# Fitting a nanobody to a thioredoxin domain

The surface this nanobody covers is mostly one face of a helix, together with the loops beside it, on a thioredoxin domain-containing protein from Ignavigranum ruoffiae. Methionine, alanine and valine side chains lie there among lysines, glutamines and a glutamate. None of the binders discussed here has been made or assayed, so structures and binding effects alike are predictions.

Target sequence: MDIIILGPVSQACMKLEQAIVKTVVKLGIDAHIMHNMDESEQRKYEELEPPILLINNQVVCSGHVPDQTEIESLLQEHVE

Starting nanobody: QVQLVESGGGLVQAGGSLRLSCAASGRTSDIGFVGWFRQAPGKEREFVAAIGWEYDLTYYADSVKGRFTISRDNAKNTVYLQMNSLKPEDTAVYYCAADLEENIYDSDWVPDYWGQGTQVTVSS

Numbering runs sequentially along each chain and follows no antibody scheme. In the starting model, binder F33 in CDR1 rests on target M14, K15 and Q18, and framework F47 meets target V9. CDR2 follows the target helix from M14 to V25, while CDR3 reaches target Q11, K15, A19, K22 and a patch around Q68.

Each mutant is compared with the parent sequence, meaning the best design up to that point. All mutations are in the binder.

## 1. Y105T

Y105T, in CDR3, is about level with the parent sequence by the score. The tyrosine lies against target A19, D67, Q68 and I71, whereas the small threonine only grazes target V65. Giving up so much contact at no clear cost suggests that the ring contributes less than its size implies. The parent keeps Y105.

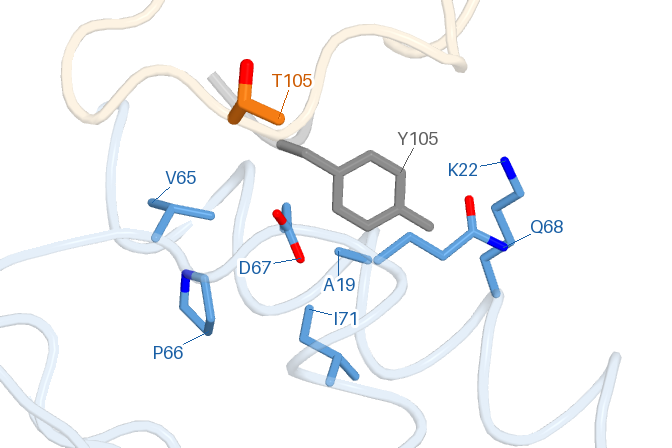
Y105T near target A19, V65, D67, Q68 and I71, with the old side chain in gray, the new one in orange and target residues in blue. These views use one predicted model apiece and draw its polar contacts as dashes; the text counts only contacts that most of the models share.

## 2. Y55K and Y105K

The mutant combining Y55K in CDR2 with Y105K in CDR3 is inferior by the score. In the parent, Y55 covers target V21, K22 and V25, and Y105 covers the patch around target Q68. The mutant cannot be placed reliably, so its contacts are unknown. A lysine plausibly sits poorly beside two valines and another positive charge, but neither mutation is tested alone. Both are discarded.

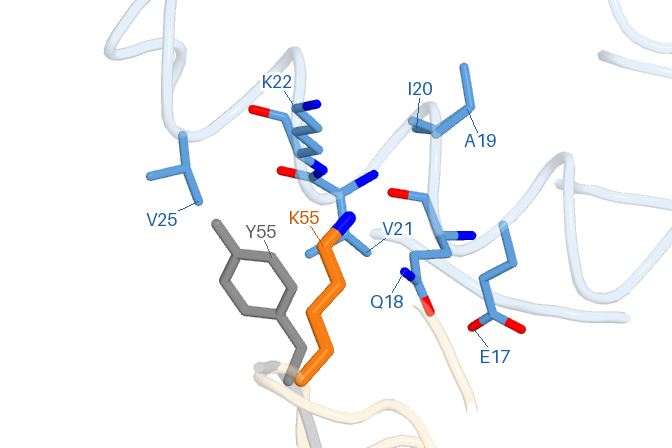
Y55K, laid onto the parent's pose, with target V21, K22 and V25.

## 3. L57F

By the score, the CDR2 mutation L57F is inferior. Leucine fits against target E17, Q18 and V21, but with phenylalanine the model settles on no trustworthy arrangement. The rigid ring may be too bulky for this spot on the helix. L57 stays.

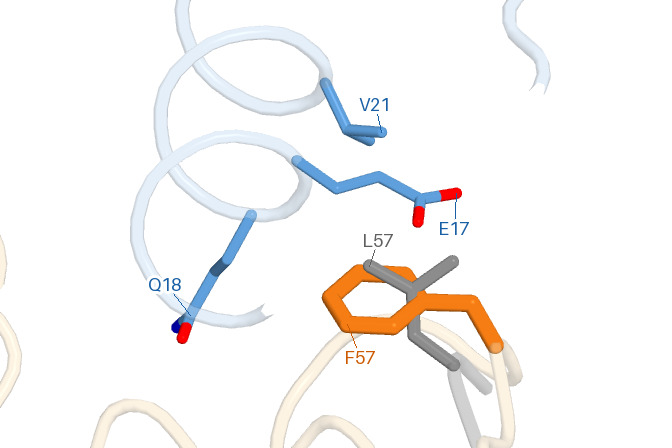
L57F beside target E17, Q18 and V21.

## 4. Y105Q

Y105Q leaves the score essentially unchanged. The ring's contacts with target A19, D67, Q68 and I71 give way to a hydrogen bond between the backbones of binder Q105 and target A12, a bond that needs no particular side chain. As with threonine, the aromatic ring appears dispensable. The parent sequence stands.

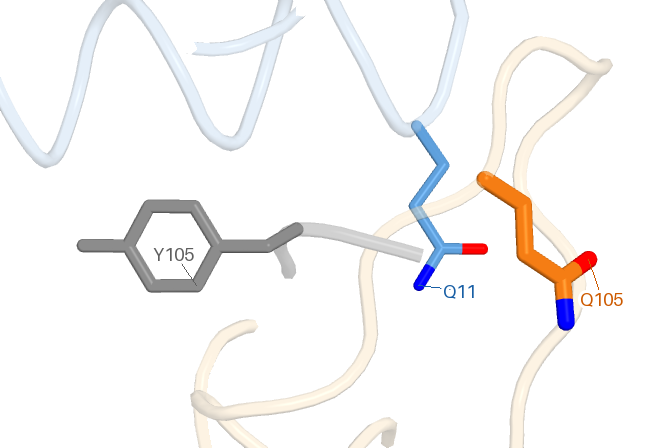
Y105Q near target Q11, with the parent binder laid onto the new pose.

## 5. A50N and S107I

Together, A50N in CDR2 and S107I in CDR3 prove inferior by the score. Both original residues are small and make only glancing contact, A50 with target M14 and S107 with target K15. There is no dependable model of the mutant complex. Either larger side chain could crowd the interface, although the contacts cannot establish this. Neither is kept.

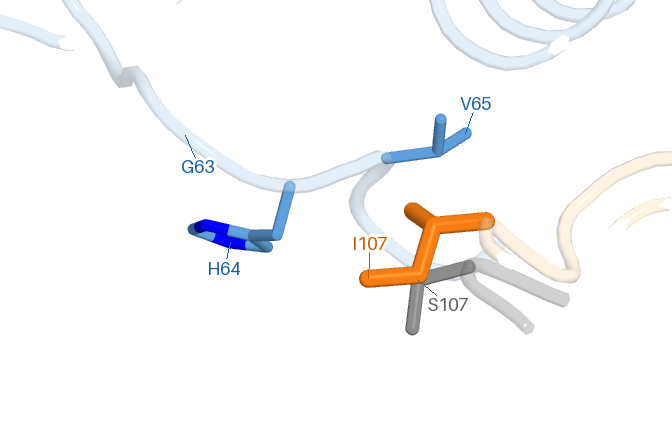
S107I with target G63, H64 and V65.

## 6. I104L and V110S

The CDR3 pair I104L and V110S scores about the same as the parent sequence. I104 contacts target A19, and leucine extends that contact to target K15 and Q18. V110 has no consistent partner, while serine brushes target Q11. The broader contact brings no evident predicted benefit, and the pair is not adopted.

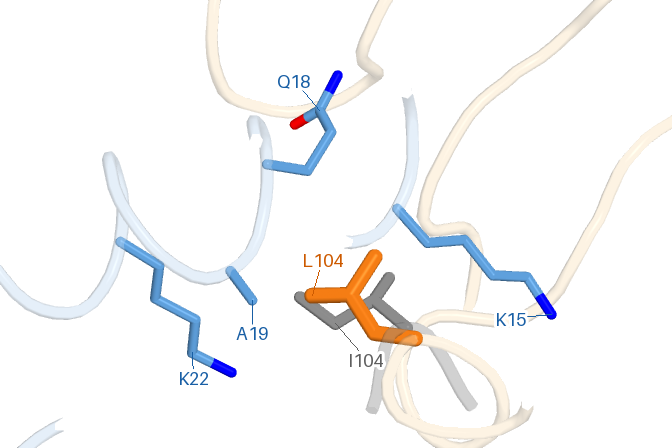
I104L with target K15, Q18, A19 and K22.

## 7. I104P

I104P is neither superior nor inferior by the score. Proline gives up the contact with target A19 and just reaches target K15, while binder Y105 gains contact with target V65. Since both leucine and proline are tolerated, position 104 seems to carry little of this interface. The parent retains isoleucine.

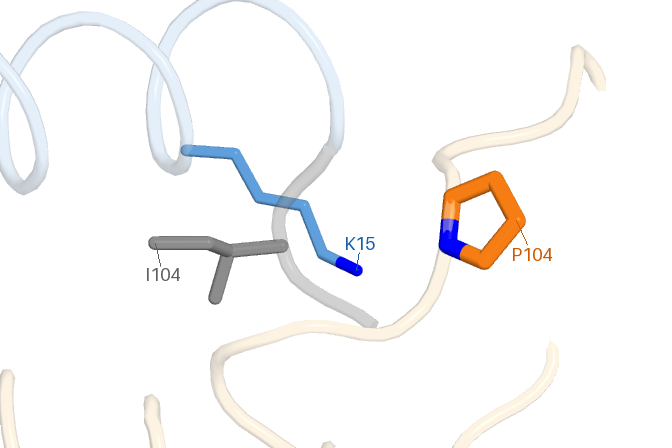
I104P near target K15, with the parent binder laid onto the new pose.

## 8. P111L

P111L, late in CDR3, is superior by the score. Proline lightly touches target Q11, and leucine has no steady target contact, so direct packing does not explain the result. The gains lie elsewhere in the loop: binder S107 forms a backbone-to-backbone hydrogen bond with target A12, and binder D108 gains a backbone hydrogen bond with target K15. Proline restricts backbone geometry, and removing it may let CDR3 settle more favorably. This mutant becomes the parent sequence.

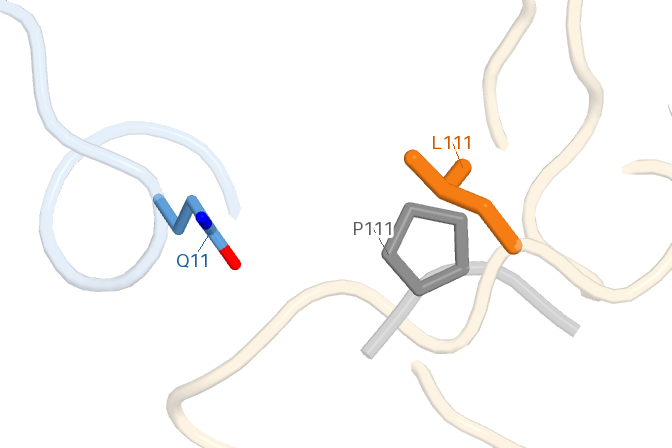
P111L and target Q11.

## 9. Y55H and Y59F

With Y55H and Y59F, both in CDR2, the design is inferior by the score. In the parent, Y55 lies on target V21, K22 and V25, while Y59 contacts target M14 and hydrogen-bonds to target E17. The mutant's placement is too uncertain to read. Phenylalanine lacks the hydroxyl that can donate to a carboxylate, and histidine offers the valines a smaller, more polar ring. Either could account for the loss, and both are dropped.

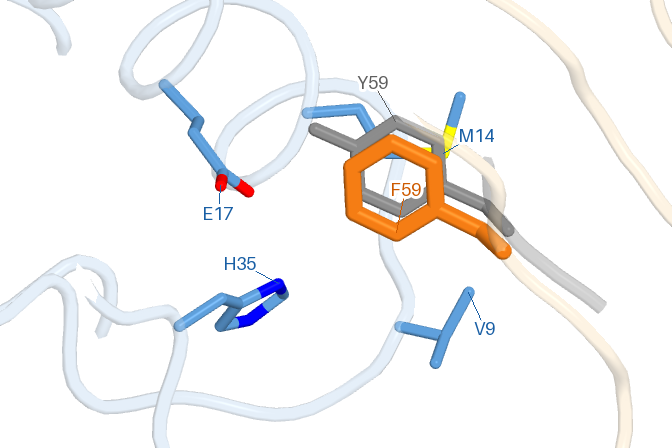
Y59F among target V9, M14, E17 and H35.

## 10. Y105D and D106T

The adjacent CDR3 mutations Y105D and D106T give a mutant that is superior by the score. Residue 105 leaves the patch around target Q68 and now skims target Q11. Where D106 has a backbone hydrogen bond with target K15, threonine nestles against target A12, K15 and V65, a setting that plausibly suits its methyl group.

The binder also shifts on the target. Binder F33 trades target Q18 for Q11, binder A50 closes onto target M14, and binder D99 gains a hydrogen bond to target Q11. Binder F47 and I104 lose their contacts with target M14 and Q18, respectively. The benefit may come from this new seating near the start of the helix, but it cannot be assigned to one mutation. Both join P111L in the parent sequence.

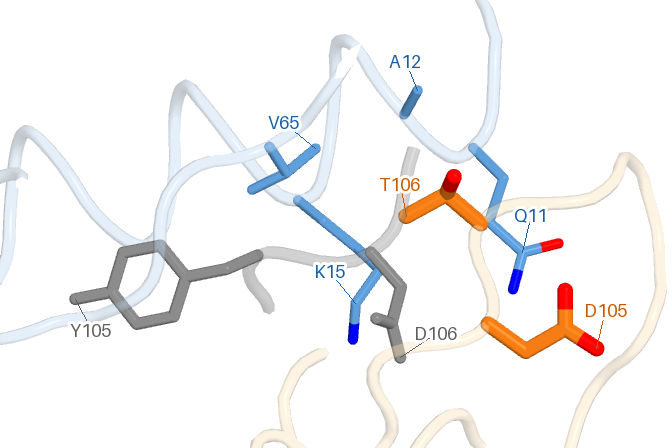
Y105D and D106T with target Q11, A12, K15 and V65, the earlier binder laid onto the new pose.

## 11. F33S and E101Y

F33S in CDR1 with E101Y in CDR3 is far inferior by the score. F33 covers target Q11 and M14, whereas serine scarcely reaches the methionine. E101 forms a salt bridge with target K22; tyrosine replaces it with packing on target A19 and K22 and a hydrogen bond to target Q68. The new contacts apparently cannot offset the loss of hydrophobic cover, the charge pair, or both. The parent is unchanged.

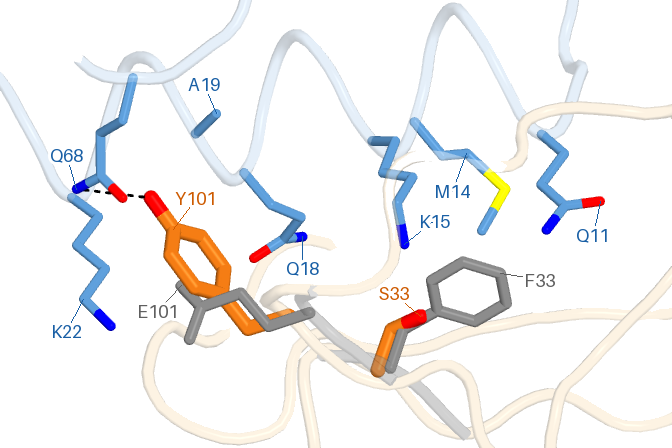
E101Y and F33S with target Q11, M14, A19, K22 and Q68.

## 12. D108G

D108G, in CDR3, is inferior to the parent sequence by the score. Aspartate sits against target S10 and hydrogen-bonds to the backbone of target Q11, while glycine keeps only a faint contact with that glutamine. A carboxylate suits the exposed backbone NH groups at the start of a helix. Glycine may do harm by removing that interaction or by loosening the loop, and D108 is retained.

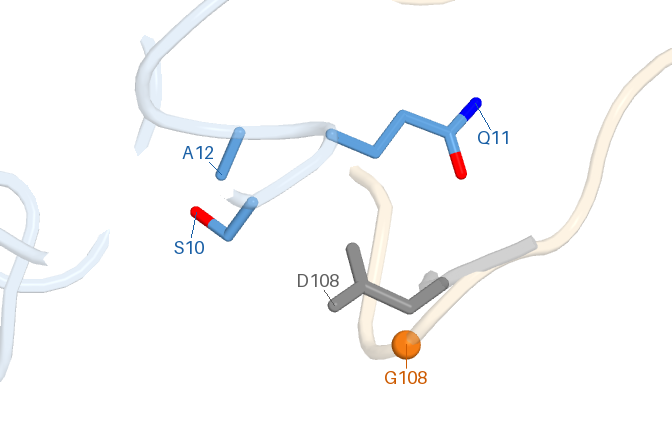
D108G beside target S10, Q11 and A12.

## 13. D105Y, T106S and V110S

The triple CDR3 mutant D105Y, T106S and V110S is inferior by a wide margin in the score. Tyrosine returns to target A19, D67, Q68 and I71. Serine at 106 loses threonine's fit against target A12, K15 and V65, keeping only slight contact with the lysine, and position 110 loses its backbone hydrogen bond with target Q11.

Binder F33 moves back from target Q11 to Q18, and the hydrogen bonds from binder D99 to target Q11 and from binder L100 to target K15 disappear. This looks like a reversal of the shift in mutant 10, which supports the value of that seating without singling out any mutation. All three are rejected.

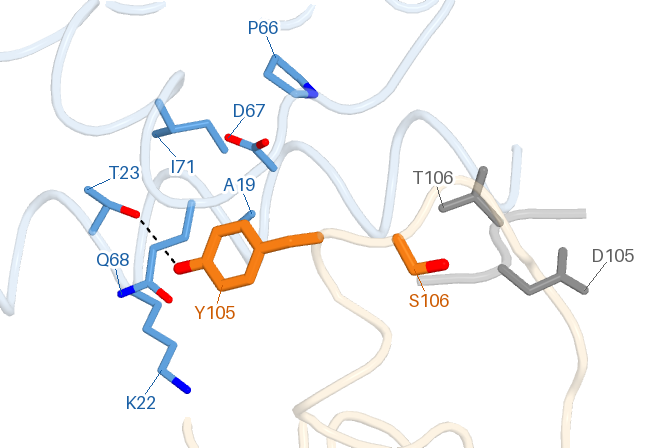
D105Y and T106S with target A19, D67, Q68 and I71, the parent binder laid onto the new pose.

## 14. Y59R and N103H

Pairing Y59R in CDR2 with N103H in CDR3 is inferior by the score. Y59 contacts target M14 and hydrogen-bonds to target E17 and Q18. Arginine spreads over target V9, M14, H35 and M37, with a salt bridge to target E17 and a hydrogen bond to target H35. Position 103 keeps its backbone hydrogen bond with target K15.

These local contacts do not explain the decline. The cost may lie elsewhere, since binder D108 releases target S10 and Q11, and binder W109 leaves target M14. Neither mutation is carried forward.

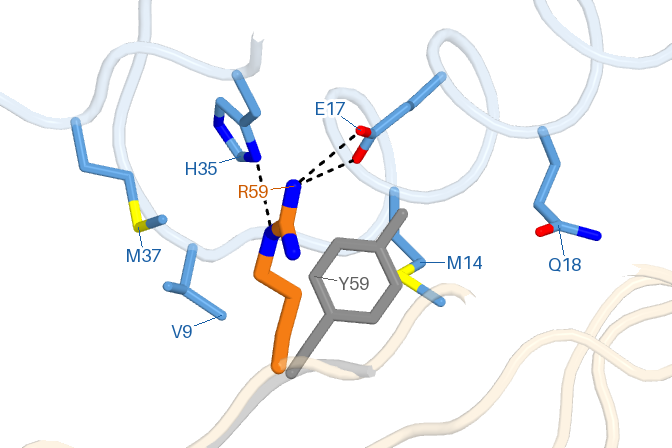
Y59R with target V9, M14, E17, Q18, H35 and M37.

## 15. G32D

G32D, in CDR1, roughly ties with the parent sequence by the score. Glycine hardly contacts target Q18, whereas aspartate rests on it and forms a salt bridge with target K15. The cost of stripping water from the charged groups may cancel their attraction. The parent stays as it is.

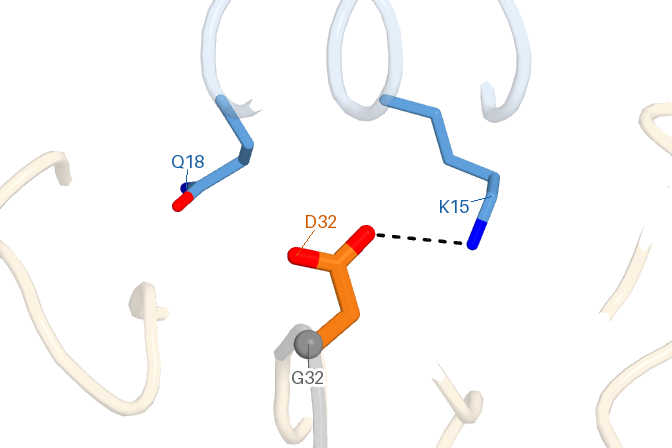
G32D with target K15 and Q18.

## 16. G32D, Y55F and L57I

Combining G32D with the CDR2 mutations Y55F and L57I is superior by the score. In place of glycine's slight contact, D32 again pairs with target K15 and now also hydrogen-bonds to target Q18. F55 keeps the tyrosine's contacts with target V21 and K22 but not V25. I57 keeps the leucine's contacts with target E17, Q18 and V21 and adds M14.

Binder Y59 gains contact with target V9 and C13, including a hydrogen bond to the cysteine's backbone, while binder D108 loses its hold on target S10 and Q11. Because G32D alone makes no clear difference, the gain seems to require at least one CDR2 mutation, perhaps by improving the fit along the helix. All three are carried forward.

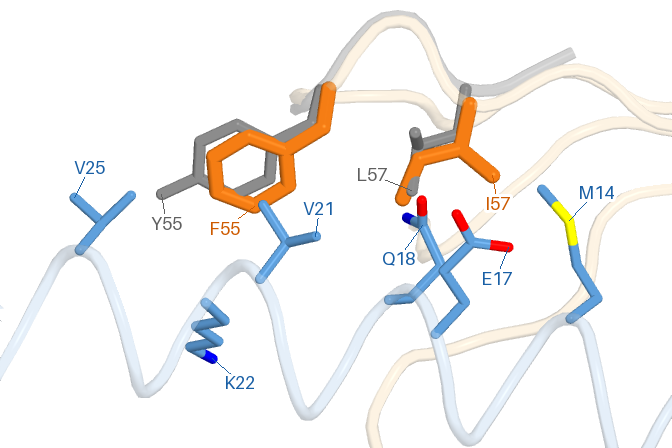
L57I and Y55F along target M14, E17, Q18, V21, K22 and V25.

## What this target asks of a binder

Mutant 16 is the best design overall, carrying G32D, Y55F, L57I, Y105D, D106T and P111L. It is far superior to the starting nanobody by the score, and its interface is predicted with moderate confidence.

Final sequence: QVQLVESGGGLVQAGGSLRLSCAASGRTSDIDFVGWFRQAPGKEREFVAAIGWEFDITYYADSVKGRFTISRDNAKNTVYLQMNSLKPEDTAVYYCAADLEENIDTSDWVLDYWGQGTQVTVSS

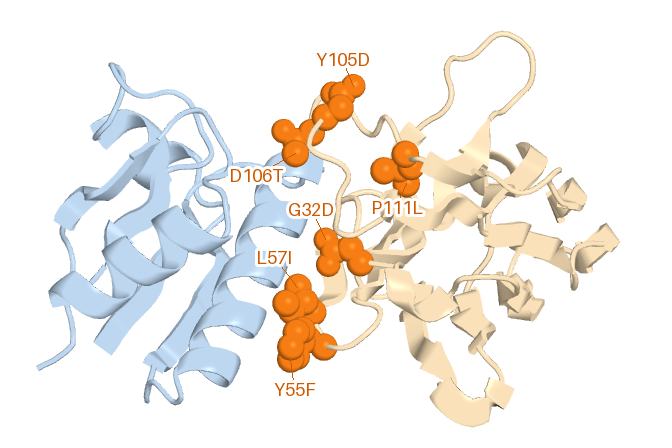
The whole final complex, with the target in pale blue, the binder in pale orange and side chains that differ from the start as orange spheres.

The predictions favor hydrophobic cover along the target helix. Binder F33 and a small A50 meet target M14, an aromatic ring at 55 lies on target V21 and K22, and a branched aliphatic residue at 57 fits between them. At 59 they favor tyrosine, which can both pack and hydrogen-bond to target E17. In the final model, acidic residues meet the target's lysines: binder D32 and D99 pair with K15, and binder E101 with K22.

In CDR3, the predictions favor a loop seated around target Q11, A12 and K15, with D105 and T106 together and leucine in place of proline at 111. Aspartate is preferred to glycine at 108, although its contacts do not persist in the final model. A ring at 105 reaching toward target Q68 appears unnecessary.

The predictions disfavor phenylalanine at 57. They also disfavor combinations that put lysine or histidine at 55, replace Y59, enlarge both 50 and 107, remove F33 and E101 together, or draw CDR3 away from target Q11.